Biochemist: This site on a DUF2507 domain-containing protein from Jeotgalibaca sets acidic side chains beside aromatic ones on a largely helical surface. How does a nanobody accommodate both charge and grease?

The target: MSTNDREKLINSEHFPVIMIRDFLLNNILGQETDDILYWSGKQLARQFPLIHVNDLQESFRYCGFGTLSLHKEERHRDIYYLTGSVIETRLLKPDASFHLEAGFLAEQIDLTKGKPCEVQVKHPEQAITDTVQLIVNYE

The starting nanobody: EVKLVESGGGLVQPGGSLRLSCAASGSISDLIVVGWYRQTPGKQRDLVADIRITGRINYGDSVKGRFTISRDNTKNTVYLQMNSLKPEDTAVYYCYGRTFLGVEYWGQGTQVTVSS

Predicted structure:
Amino acid sequence: MSTNDREKLINSEHFPVIMIRDFLLNNILGQETDDILYWSGKQLARQFPLIHVNDLQESFRYCGFGTLSLHKEERHRDIYYLTGSVIETRLLKPDASFHLEAGFLAEQIDLTKGKPCEVQVKHPEQAITDTVQLIVNYE
Amino acid sequence: EVKLVESGGGLVQPGGSLRLSCAASGSISDLIVVGWYRQTPGKQRDLVADIRITGRINYGDSVKGRFTISRDNTKNTVYLQMNSLKPEDTAVYYCYGRTFLGVEYWGQGTQVTVSS
């Protein structure tokens, strides 16, 4: 992480959340961070279940997860984009995990639509800079 | 509490195939790792394959390209498809699971014997 990226991260309004999510939790959970956060996201959704799938965007904003939008519906999967200033800032840290958000999304979709699914996290590549993809895979 | 029960073991000729199944009495979606280990007499259990709750899969080096692990959360079942079997694959195969708290579950084991 560059000196400039470190300064942007520390001075961000999002740093209190990032300190816990991307520094403390990664340090505590180690190599199993993604697996444990995915499981934890599903548990979090069960504790705060949504009534309707249309509530997903507001719930992501309220939880501080970022701005969730549906990009594409396909026969066996849906592609969501996760964006916003919190995402741009968290992406300054290469090992930031979005698996809490992925597990939360997977479980909320199952609870609201009755459709079992799993969610893959796809980080941005070189030309696409500030979007995390959450790919919902149905059976 | 989770109980794991294996099935599908047996005797097969070299080059043959077997499919192992592991049925769970509890929800396998509460396990962050599920998979298969095997043990030959006088040796420790070796990883054959595991699948993480995130979908990440790991294979032991000796089985890559020949074995395929999968799971069906709706049936609480983990599968191991074993192709191109060799005599060195002869072992007792154990189903394995682990929670986020580190609680481990083991099946009773099923014998796989590869012999002409």

Structural biologist: All structures and outcomes here are computed, with no experimental confirmation. Numbering is sequential along each chain. Initially, binder Arg52 and Arg98 pair with target acids, while binder Ile32, Ile53 and Phe100 lie against target Trp39. Each variant is built on the best design so far, the reference, and compared with it.

Biochemist: Is predicted binding lower or higher after the binder replacements Ser29→Ile in CDR1 and Ile53→Phe in CDR2?

Structural biologist: Much lower, with no reliable pose. Ser29 only grazes target Trp39 and Arg46, whereas Ile53 nestles against target Asp35, Tyr38 and Trp39. A phenyl ring may be too bulky there, but either replacement could be responsible.

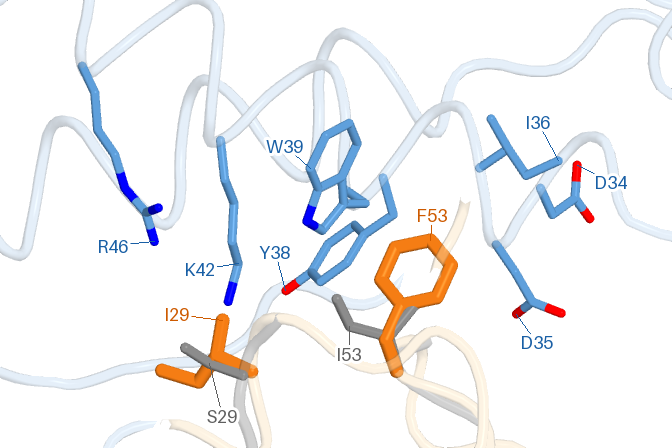
Ser29→Ile and Ile53→Phe are overlaid on the reference pose near target Asp35, Tyr38, Trp39 and Arg46, with old side chains gray, new ones orange and target residues blue. Here and below, any dashes link polar atoms that lie close in one sampled model; a bond that most other predictions lack is treated as absent in the text.

Biochemist: Assume Ile53→Thr is introduced alone. Is binding predicted to drop?

Structural biologist: Yes, sharply, and the nanobody cannot be placed with confidence. Threonine keeps the branching but is smaller and polar, so it probably covers target Tyr38 and Trp39 poorly.

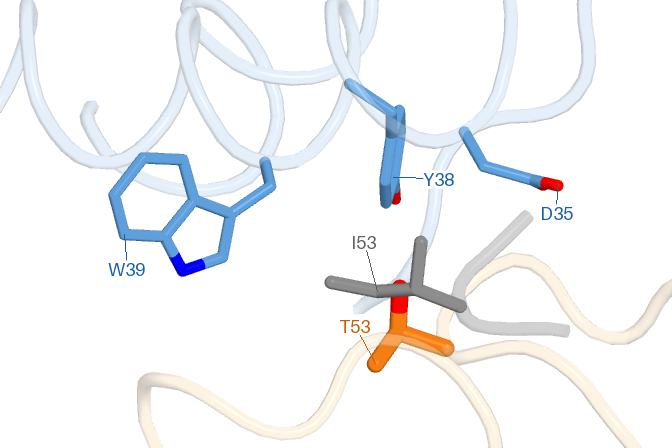
Ile53→Thr is overlaid on the reference pose beside target Asp35, Tyr38 and Trp39.

Biochemist: How do Val33→Tyr in CDR1 and Thr54→His in CDR2 alter recognition?

Structural biologist: Predicted recognition worsens greatly, leaving no dependable pose. Val33 just brushes target Glu32. Thr54 fits against target Asp34, Asp35, Tyr38 and His99, and hydrogen-bonds to that Asp35. Either new ring might crowd the interface.

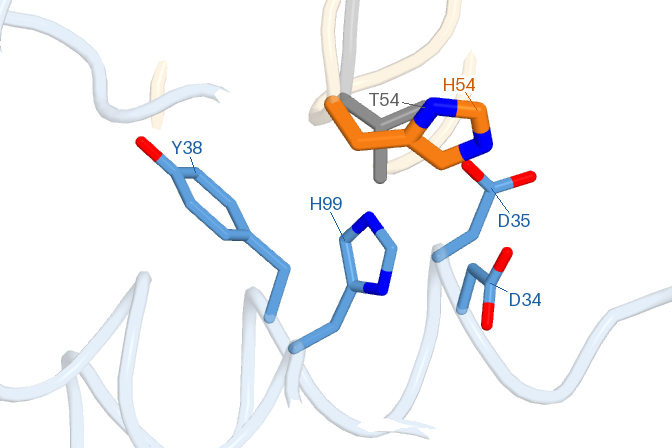
Thr54→His is shown with target Asp34, Asp35, Tyr38 and His99.

Biochemist: How should a variant with Asp30→Pro in CDR1 and Ile53→Val rank against the reference?

Structural biologist: Far below it in predicted binding, with its placement uncertain. Proline cannot keep Asp30's salt bridge to target Arg46 and constrains the backbone, while valine offers the target's aromatic rings one carbon fewer. Their effects can't be separated.

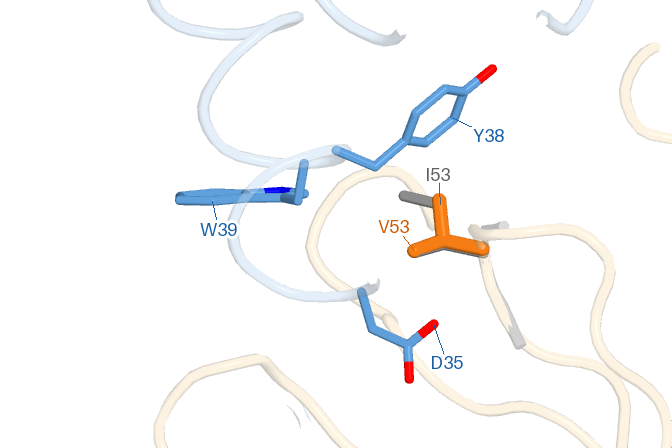
Ile53→Val is overlaid on the reference pose beside target Asp35, Tyr38 and Trp39.

Biochemist: Is binding expected to be lower or higher after Arg52→Lys in CDR2 and Arg98→Asn in CDR3?

Structural biologist: Much lower, and no convincing complex emerges. Arg52 forms salt bridges with target Glu32 and Asp35, and Arg98 with that same glutamate. Lysine keeps one charge without arginine's broad hydrogen-bonding group, and asparagine removes the other, plausibly leaving those acids poorly partnered.

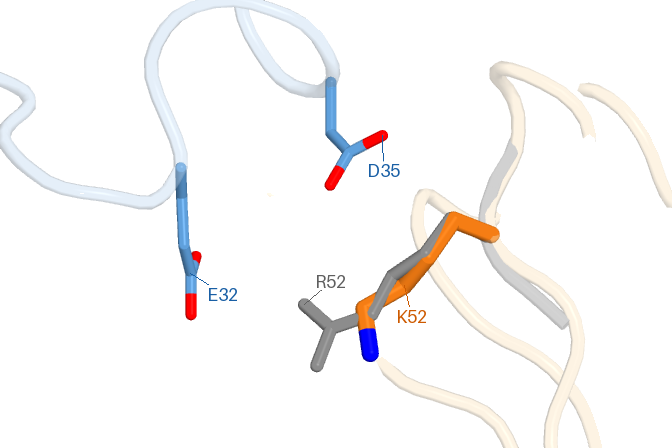
Arg52→Lys is shown with target Glu32 and Asp35.

Biochemist: Suppose Ile32→Val in CDR1 comes with Arg52→Ser. Is binding predicted to drop?

Structural biologist: Yes, steeply, again without a trustworthy pose. Valine trims a side chain that rests on target Trp39, and serine has neither the reach nor the charge for Arg52's salt bridges. Either loss could matter.

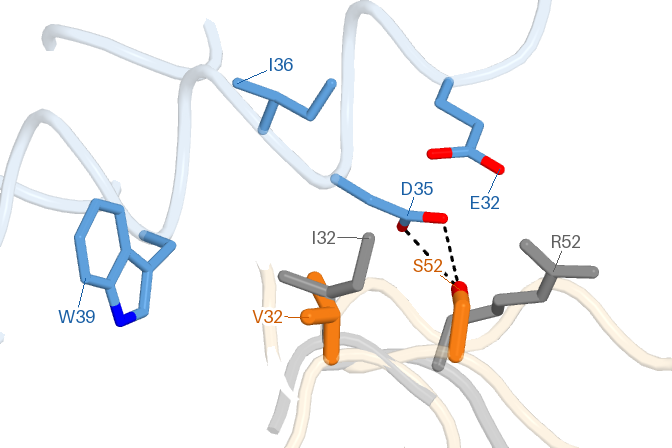
Ile32→Val and Arg52→Ser are shown with target Glu32, Asp35, Ile36 and Trp39.

Biochemist: What does Ser29→Arg do to recognition?

Structural biologist: Recognition is predicted to improve, and this variant becomes the reference. Where serine hardly makes contact, Arg29 lies along target Arg46 and makes a backbone hydrogen bond with target Trp39. Two positive charges come close, but the added contact apparently outweighs their repulsion.

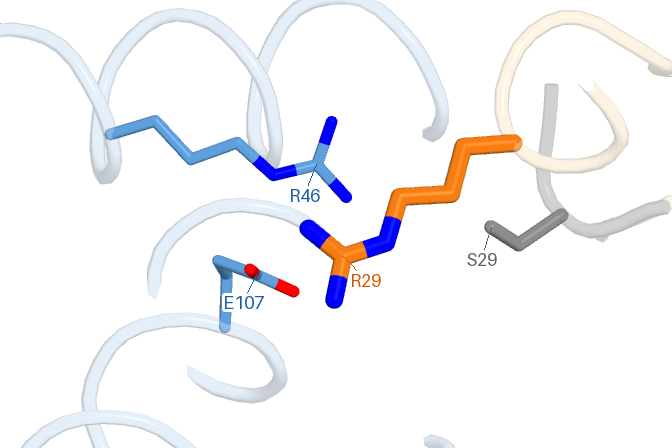
Ser29→Arg is shown with target Arg46 and Glu107.

Biochemist: Where does Phe100→Asn in CDR3 rank against that reference?

Structural biologist: Far above it in predicted binding, so Asn100 is carried forward with Arg29. Like phenylalanine, asparagine sits against target Trp39, and binder Asp30 now gains a hydrogen bond to that tryptophan. The smaller side chain may let the loops settle better around the ring. An aromatic target residue need not have an aromatic partner.

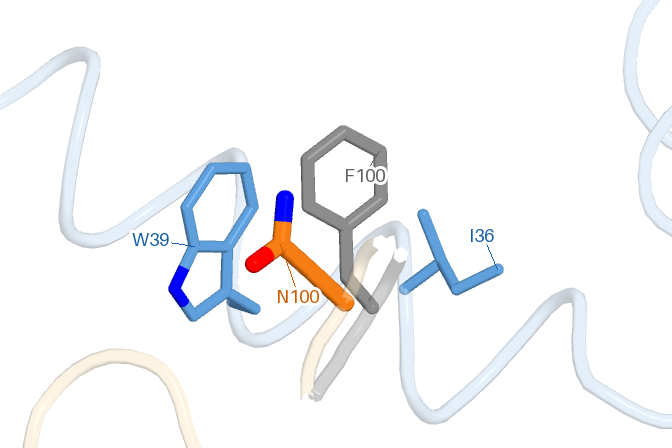
Phe100→Asn is shown with target Ile36 and Trp39.

Biochemist: Is modelled binding lower or higher after Gly102→Arg in CDR3?

Structural biologist: Lower, so the reference stands. Glycine has no steady contact, while arginine forms a salt bridge with target Glu32. Binder Thr74 also meets target Pro116, but binder Asp30 loses its hydrogen bond to target Trp39. Binder Arg98 already pairs with that glutamate, so another arginine may be hard to accommodate.

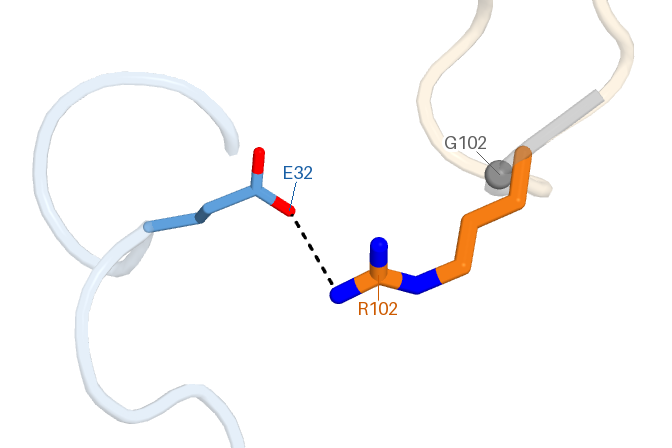
Gly102→Arg is shown with target Glu32.

Biochemist: Assume Ile53→Leu is introduced. Is binding predicted to drop?

Structural biologist: Yes, heavily. Leucine still touches target Tyr38 and Trp39 but lets go of target Asp35. Binder Arg29 gains a salt bridge to target Asp110, yet both it and binder Asp30 lose their hydrogen bonds to target Trp39. Since leucine matches isoleucine in size and greasiness, shape seems to matter here.

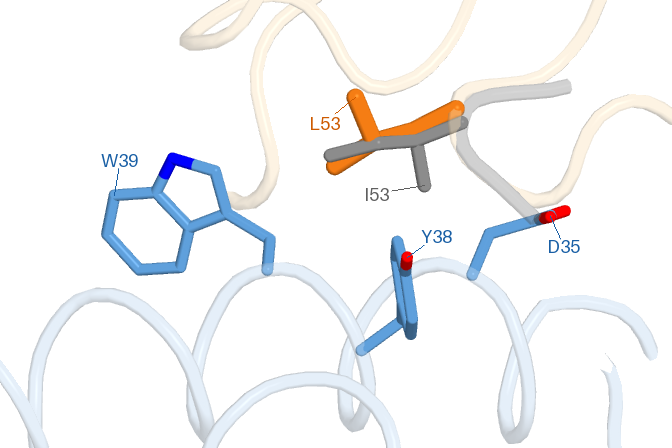
Ile53→Leu is shown with target Asp35, Tyr38 and Trp39.

Biochemist: How does Asn100→Asp alter recognition?

Structural biologist: It worsens greatly in the prediction. Aspartate keeps the contact with target Trp39 and adds target Ile36, but the hydrogen bonds from binder Arg29 and Asp30 to the tryptophan disappear. The shape is nearly unchanged, so the likely cost is a negative charge against a hydrophobic patch near target acids.

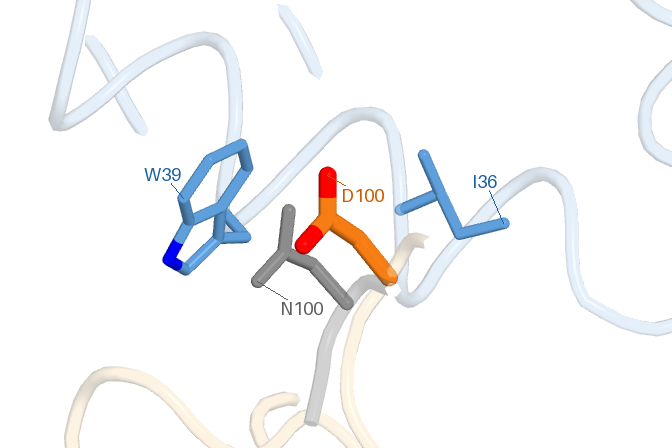
Asn100→Asp is shown with target Ile36 and Trp39.

Biochemist: How should Arg52→Tyr rank against the reference?

Structural biologist: Far below it in predicted binding. Tyrosine touches target Glu32 and Asp35 and hydrogen-bonds to the glutamate, but cannot reproduce arginine's salt bridges. Binder Asp30 also loses its bond to target Trp39, and binder Ile32 its contact with target Asp35. These acids appear to favor a charged partner.

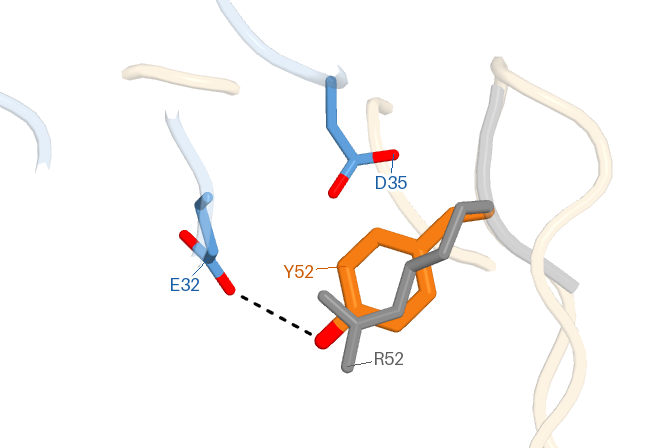
Arg52→Tyr is shown with target Glu32 and Asp35.

Biochemist: Is predicted binding lower or higher after Asp30→Ser?

Structural biologist: Much lower, with no credible pose. In the reference, Asp30 hydrogen-bonds to target Trp39. Shorter, neutral serine may miss that bond or support the loop differently, though the contacts can't establish the cause.

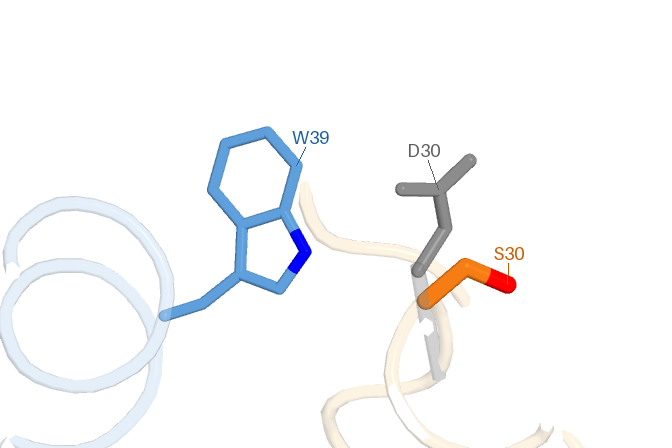
Asp30→Ser is shown with target Trp39.

Biochemist: Suppose Arg98→Lys and Gly102→Arg come together. Is binding predicted to drop?

Structural biologist: No, it's predicted to rise, and both join the reference. Lys98 keeps the salt bridge to target Glu32. Arg102 pairs with and lies against that glutamate, and hydrogen-bonds to the backbone of target Leu29. In exchange, binder Arg52 loses its bridge to target Glu32, and binder Asp30 and Thr54 lose their hydrogen bonds to the target, so none of those bonds is indispensable.

Arg102 alone is unfavorable against the same reference, so lysine makes the difference in its presence, perhaps by leaving it more room. No variant shows what Lys98 does alone.

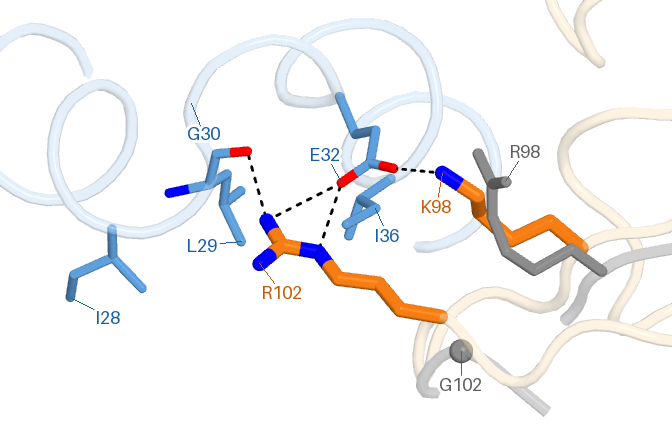
Arg98→Lys and Gly102→Arg are shown with target Leu29, Glu32 and their neighbours.

Biochemist: How does Val34→Met in CDR1 alter recognition?

Structural biologist: Predicted recognition worsens, so valine stays. Neither side chain steadily touches the target, and binder Thr54 even regains its hydrogen bond to target Asp35. The contacts don't explain this result.

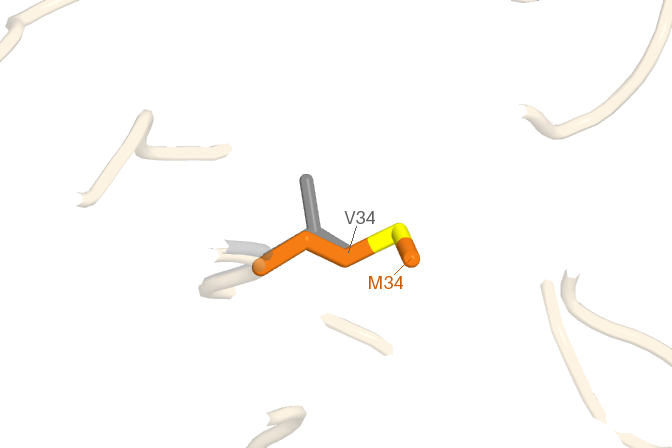
Val34→Met is shown with no target residue close enough to draw.

Biochemist: Which design is best overall?

Structural biologist: The one combining Ser29→Arg, Arg98→Lys, Phe100→Asn and Gly102→Arg. Its predicted binding is far better than the starting nanobody's, and its interface is modelled with confidence.

Its sequence: EVKLVESGGGLVQPGGSLRLSCAASGSIRDLIVVGWYRQTPGKQRDLVADIRITGRINYGDSVKGRFTISRDNTKNTVYLQMNSLKPEDTAVYYCYGKTNLRVEYWGQGTQVTVSS

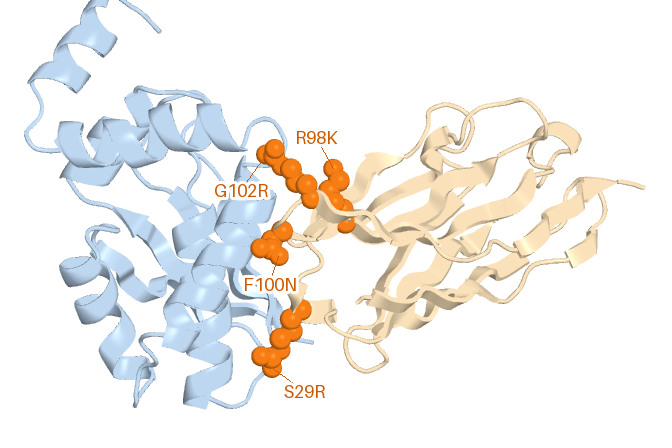
The whole final complex shows the target in pale blue and the binder in pale orange, with side chains that differ from the start as orange spheres.

Biochemist: So what does this target want from a binder?

Structural biologist: Around target Glu32 and Asp35, the predictions favor a particular arrangement of positive charges: binder Arg52, with Lys98 and Arg102 as a pair. Over target Tyr38 and Trp39, they favor isoleucine's exact shape at binder position 53. Around that tryptophan, they prefer small, neutral Asn100 alongside Arg29 and Asp30 on the binder. Binder Ile32 and Thr54 also carry the interface, though neither is varied alone.

On the binder, the predictions discourage threonine or leucine at 53, tyrosine at 52, serine at 30, methionine at 34, a negative charge at 100, and Arg102 while Arg98 remains.